The surface that this nanobody covered on its target, an AlpA family transcriptional regulator from Tamilnaduibacter salinus, was mostly helical, with strands and loops alongside. It mixed positively charged arginines with aromatic and aliphatic side chains. Nothing was measured in the laboratory: all structures and effects described here came from computational prediction.

Target: MLKETNTSPHDQTETFLRRHEVEKLTGLGRSTIYLWMRQGHFPRPFKIGPRAVAWKRSSIQAWMDQRGGAA

Starting nanobody: QVQLVESGGGLVQSGDSLRLSCTASGRTFSIDIMGWYRQAPGKRRELVADIFKGGETFYADSVKGRFTISRDNTKDTVYLQMNSLKPEDTAVYYCNAFDETLFKDYWGKGTQVTVSS

Numbering runs sequentially along each chain, rather than by an antibody scheme. Swapped residues belong to the binder, and the residues they touch to the target. Each mutant was built on, and compared with, the best design so far.

The first mutant was Asn96→His/Phe98→Ser, in CDR3. Asn96 had hydrogen-bonded to the target's Arg38, and Phe98 had rested against Tyr34. The pair was predicted to destabilize the complex, and no reliable binding geometry emerged. Serine may have been too small to cover the tyrosine ring.

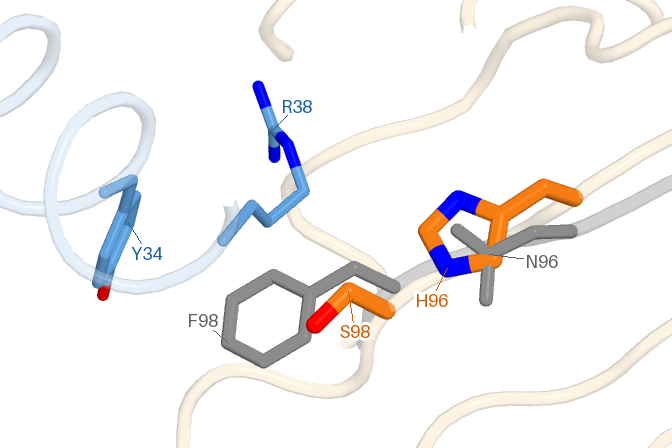
Asn96→His/Phe98→Ser near Tyr34 and Arg38, with old side chains gray, new ones orange and target residues blue. The close-ups each come from a single predicted structure, whose polar contacts are dashed; only those that persist from model to model count as bonds in the text.

Ile33→Arg/Asp50→Ser/Thr101→Ile altered all three CDRs. Ile33 had touched Tyr34 and Arg38, Asp50 had formed a salt bridge with Arg38, and Thr101 had lain against Arg51. A large destabilization was predicted, with no dependable placement of the binder. Removing an acid and adding a positive charge beside Arg38 probably replaced attraction with repulsion.

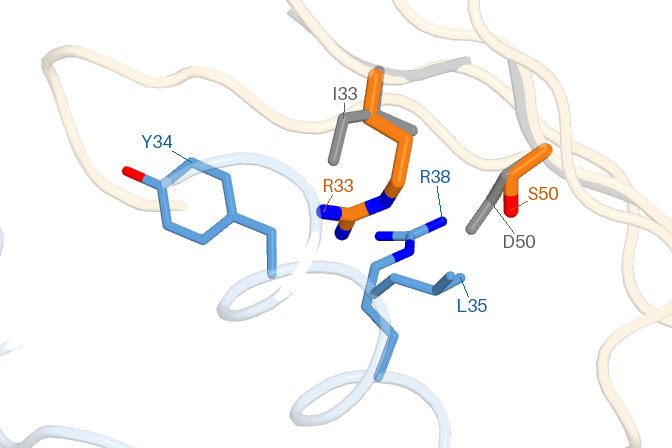
Ile33→Arg/Asp50→Ser, overlaid on the earlier design's pose, with Tyr34, Leu35 and Arg38.

In Asp32→Tyr/Asn96→Gln/Thr101→Tyr, the outgoing residues had supplied a salt bridge to Arg30, a hydrogen bond to Arg38 and packing against Arg51, respectively. The swaps were predicted to destabilize the complex and left its arrangement uncertain. The lost charge pair was one plausible cause.

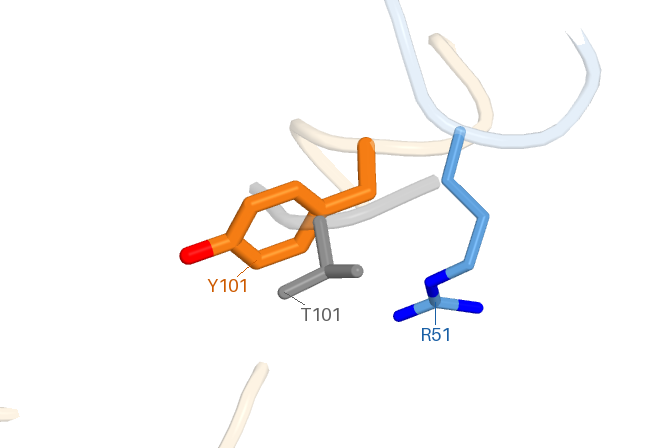
Thr101→Tyr beside the target's Arg51.

Phe58→Tyr/Phe98→His/Asp105→Gly replaced the rings lying on Leu35 and Gln39 (Phe58) and on Tyr34 (Phe98), along with another acid paired with Arg38. The complex was predicted to be less stable, and its contacts could not be trusted. More polar rings and a missing carboxylate could each have contributed.

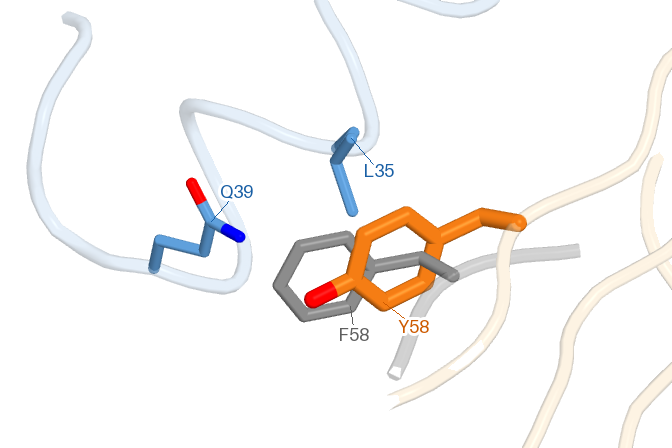
Phe58→Tyr with the target's Leu35 and Gln39.

Glu100→Asp/Thr101→Ser/Asp105→Phe changed CDR3 residues that had paired with Arg30, touched Arg51 and paired with Arg38, in that order. Destabilization was predicted, without a well-defined complex. The first two swaps were conservative, so suspicion fell on the loss of charge at 105.

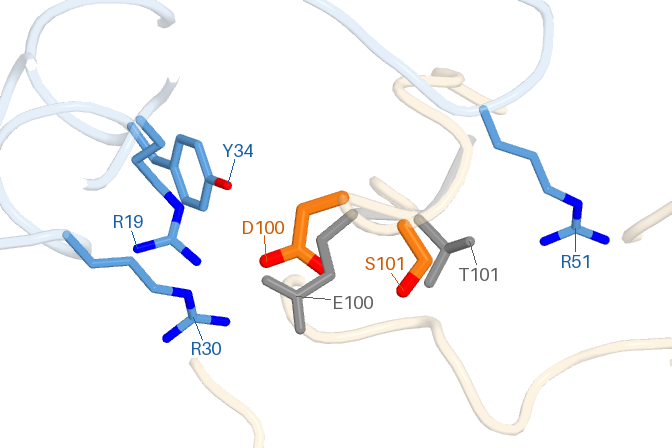
Glu100→Asp/Thr101→Ser, overlaid on the earlier design's pose, with Arg19, Arg30, Tyr34 and Arg51.

Asp32→Phe/Glu100→Phe exchanged both salt-bridge partners of Arg30 for aromatic rings. This was predicted to destabilize the complex, and the binder found no convincing position. Phenylalanine can stack against arginine, but here that apparently could not substitute for opposite charge.

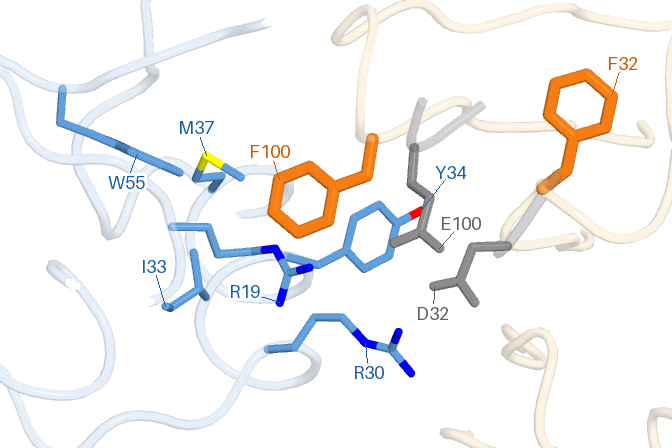
Asp32→Phe/Glu100→Phe among target residues including Arg19, Arg30 and Tyr34.

Phe58→Trp/Glu100→Asp enlarged the ring on Leu35 and Gln39 and shortened one of the acids on Arg30. The pair was predicted to stabilize the complex and became the best design so far. Trp58 kept both neighbours, while Asp100 held its salt bridge and also touched Tyr34. Elsewhere, the binder's Tyr37 gained a hydrogen bond to the Arg38 backbone, and its Phe52 lost contact with Tyr34. The shorter acid may have fitted more snugly, although the larger ring could equally have supplied the gain.

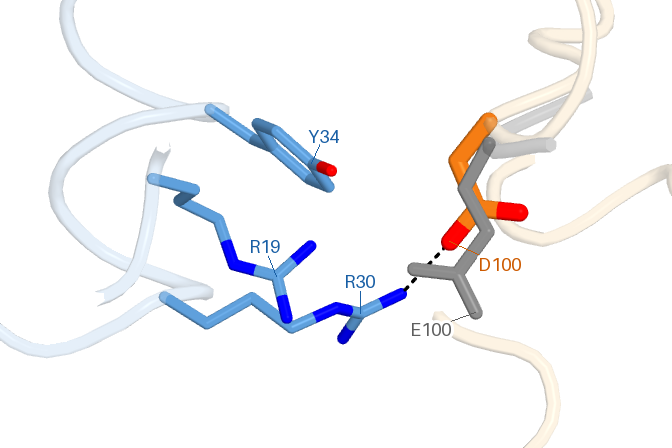
Glu100→Asp with the target's Arg19, Arg30 and Tyr34.

Trp58→Thr/Phe103→Trp followed. Trp58 had covered Leu35 and Gln39, and Phe103 had sat in a hydrophobic patch formed by Tyr34, Met37, Pro45 and Val53. The prediction was a strongly destabilized complex of uncertain geometry. Either the shrinkage at 58 or the added bulk at 103 might have been responsible.

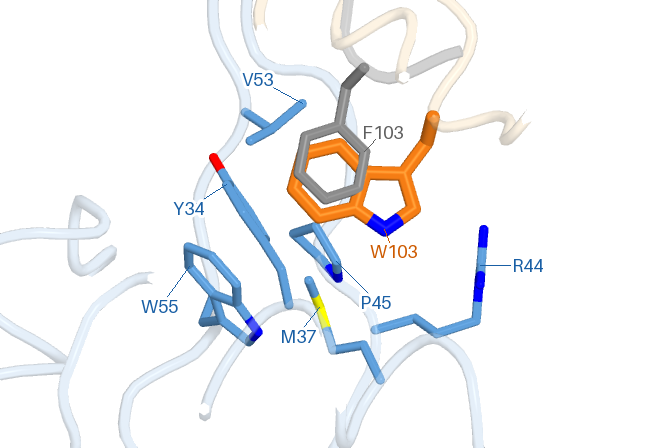
Phe103→Trp amid target residues including Tyr34, Met37, Pro45 and Val53.

Phe52→Val/Leu102→Tyr/Phe103→Trp changed the residues against Ser31, Arg51 and the hydrophobic patch, respectively. Predicted to stabilize the complex, all three swaps were carried forward. Val52 touched Ser31 and Leu35, Tyr102 stayed on Arg51, and Trp103 extended across the patch to the target's Trp55. The binder's Asp32 and Asp50 gained packing, though its Tyr37 and Glu56 lost hydrogen bonds and Trp58 left Leu35. The broader ring at 103 probably filled the patch better, which pointed to Thr58 as the previous mutant's problem.

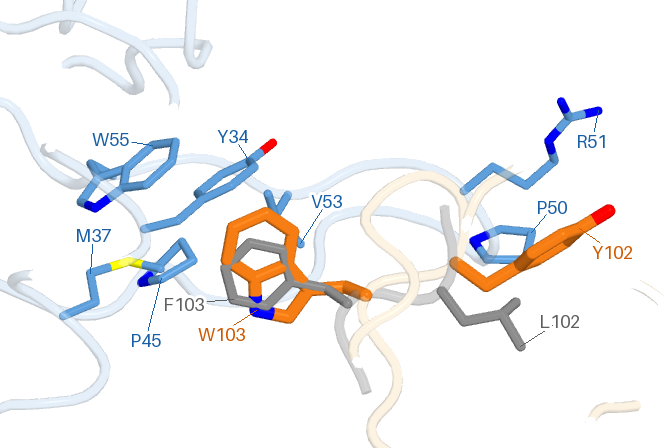
Leu102→Tyr/Phe103→Trp with target residues including Tyr34, Met37, Arg51 and Trp55.

Before Asp32→Phe/Trp58→Tyr/Trp103→Met, Asp32 had engaged Arg30 and Tyr34, Trp58 had touched and hydrogen-bonded to Gln39, and Trp103 had filled the patch. These swaps were predicted to destabilize the complex severely, leaving no credible binding mode. Disturbing three separate anchors at once was probably too much.

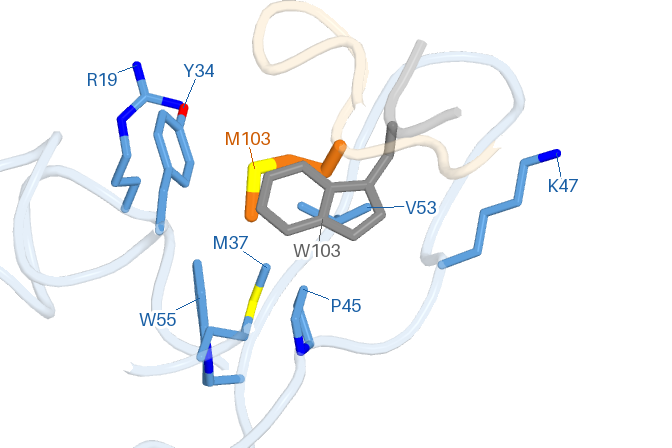
Trp103→Met amid target residues including Tyr34, Met37, Val53 and Trp55.

Asp50→Leu/Trp58→Leu concerned CDR2, where Asp50 had touched Leu35 and formed a salt bridge with Arg38, and Trp58 had bonded to Gln39. The predicted effect was destabilizing. Both leucines packed, Leu50 against Leu35 and Arg38 and Leu58 against Leu35 and Gln39, but the salt bridge and hydrogen bond vanished. Nonpolar contact alone seemed a poor substitute.

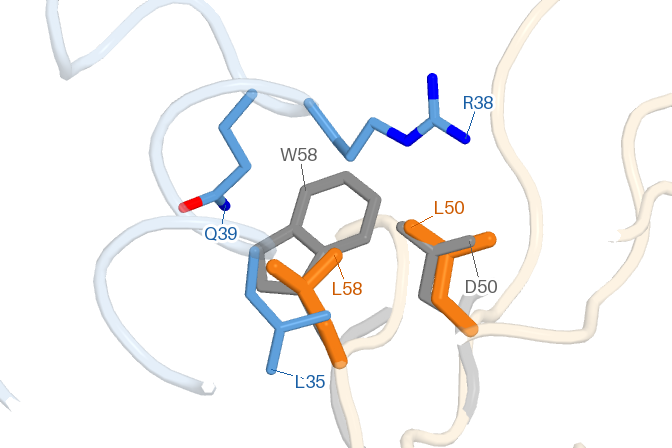
Asp50→Leu/Trp58→Leu with the target's Leu35, Arg38 and Gln39.

Tyr102→Leu/Trp103→Phe restored the starting residues against Arg51 and the patch, while retaining Val52. The reversal was predicted to destabilize the complex. Leu102 still touched Arg51, but Phe103 fell short of Trp55, and the binder's Asp100 lost a hydrogen bond to Tyr34. The two larger aromatics therefore appeared useful together, although their shares remained unresolved.

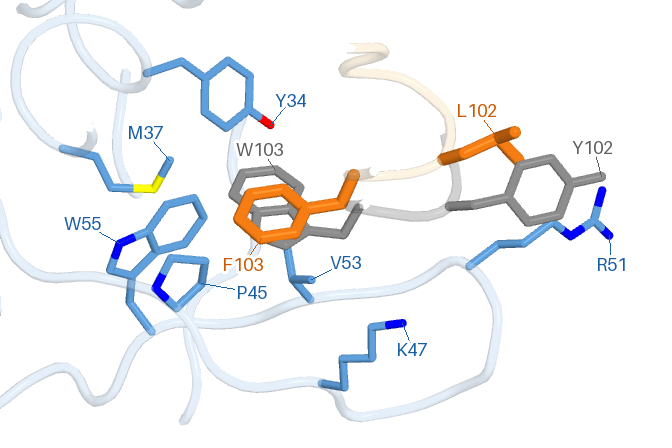
Tyr102→Leu/Trp103→Phe with target residues including Met37, Arg51, Val53 and Trp55.

Asn96→Ser/Phe98→Leu/Asp100→Gly replaced a hydrogen-bond partner of Arg38, a ring against Tyr34 and an acid engaging both Arg30 and Tyr34. Here the prediction was for a destabilized complex. Ser96 kept the hydrogen bond, Leu98 touched Tyr34 and Arg38, and Gly100 bonded to Tyr34 through its backbone. The missing salt bridge to Arg30 was the clearest loss, and glycine may also have loosened the loop.

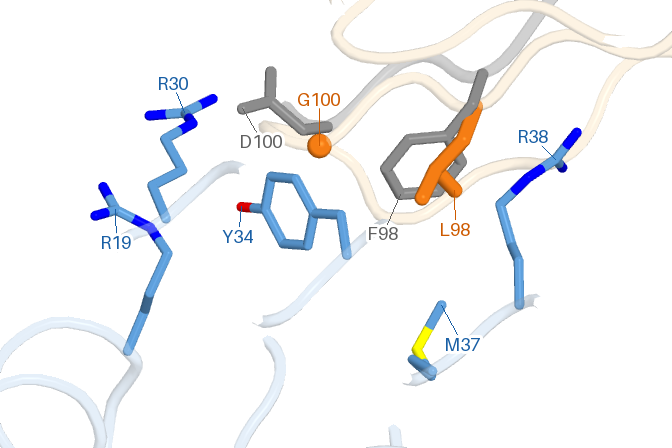
Phe98→Leu/Asp100→Gly with target residues including Arg30, Tyr34 and Arg38.

Thr57→Ile/Lys104→Glu involved two residues with no consistent contact with the target. The swaps were predicted to stabilize the complex, and both were kept. Ile57 made no lasting contact and Glu104 only grazed Lys47, but the binder's Tyr102 gained a backbone hydrogen bond to that lysine, and Thr101 touched Arg51. Reversing the charge near Lys47 may have let CDR3 settle closer. The contacts offered no explanation for any effect of Ile57.

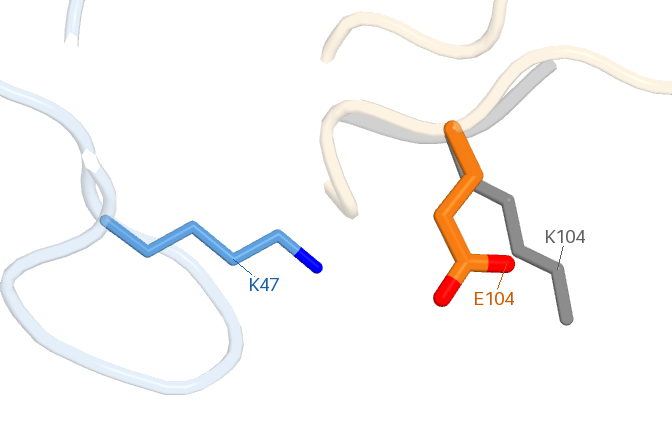
Lys104→Glu beside the target's Lys47.

Asp32→Val/Glu56→Pro/Asp105→Pro removed three acids, which had engaged Arg30 and Tyr34, Leu35, and Arg38, respectively. Marked destabilization was predicted, and the binder could not be reliably positioned. The acids of two salt bridges were gone, and the prolines may have distorted the backbone.

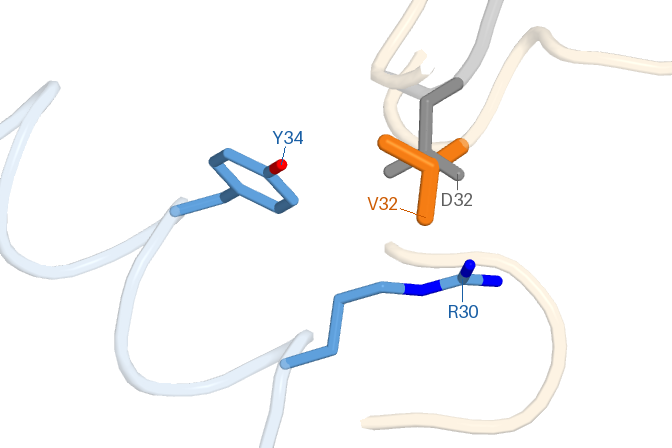
Asp32→Val with the target's Arg30 and Tyr34.

Asp32→Glu/Tyr102→Trp lengthened the acid against Arg30 and Tyr34 and enlarged the residue that touched Arg51 and bonded to Lys47. This pair was predicted to stabilize the complex and was retained. All those contacts survived, and Trp102 also reached Pro50. Its wider ring plausibly covered more of the target's loop, though Glu32 may have shared the credit.

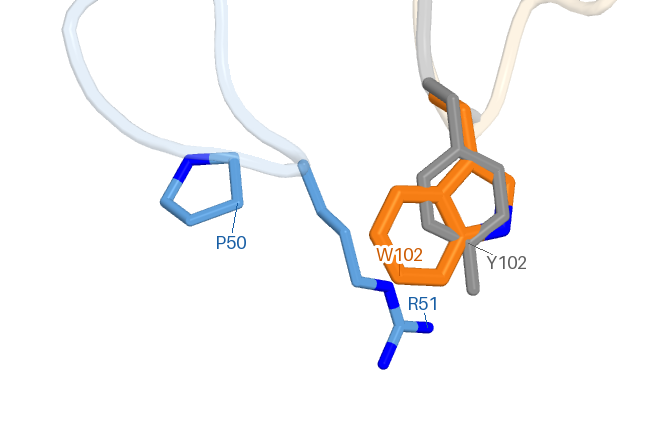
Tyr102→Trp with the target's Pro50 and Arg51.

That mutant was the best overall, with a confidently modelled interface and a predicted stability far above that of the start. It carried Asp32→Glu/Phe52→Val/Thr57→Ile/Phe58→Trp/Glu100→Asp/Leu102→Trp/Phe103→Trp/Lys104→Glu.

Final nanobody: QVQLVESGGGLVQSGDSLRLSCTASGRTFSIEIMGWYRQAPGKRRELVADIVKGGEIWYADSVKGRFTISRDNTKDTVYLQMNSLKPEDTAVYYCNAFDDTWWEDYWGKGTQVTVSS

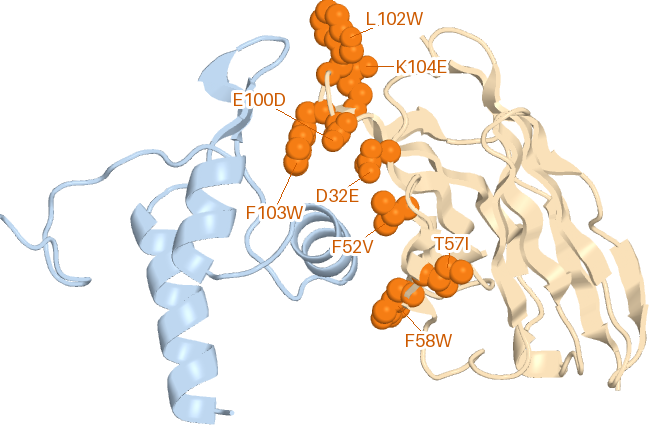
The whole final complex, with the target pale blue, the binder pale orange and the side chains that differ from the start as orange spheres.

For this target, the predictions favored acids facing the helical arginines: binder positions 32 and 100 against Arg30, and 50 and 105 against Arg38, supported by a hydrogen bond from 96. They also favored large aromatics, with tryptophan at 103 in the hydrophobic patch, at 102 over Pro50 and Arg51, and at 58 against Gln39. Nonpolar residues at 33 and 98 covered Tyr34, valine sufficed at 52, and an acid appeared preferable to lysine at 104. The changes to avoid were neutralizing any of the four salt-bridging acids, shrinking the tryptophans and, probably, adding positive charge near Arg38. Because swaps always came in groups, these preferences remained inferences about individual positions.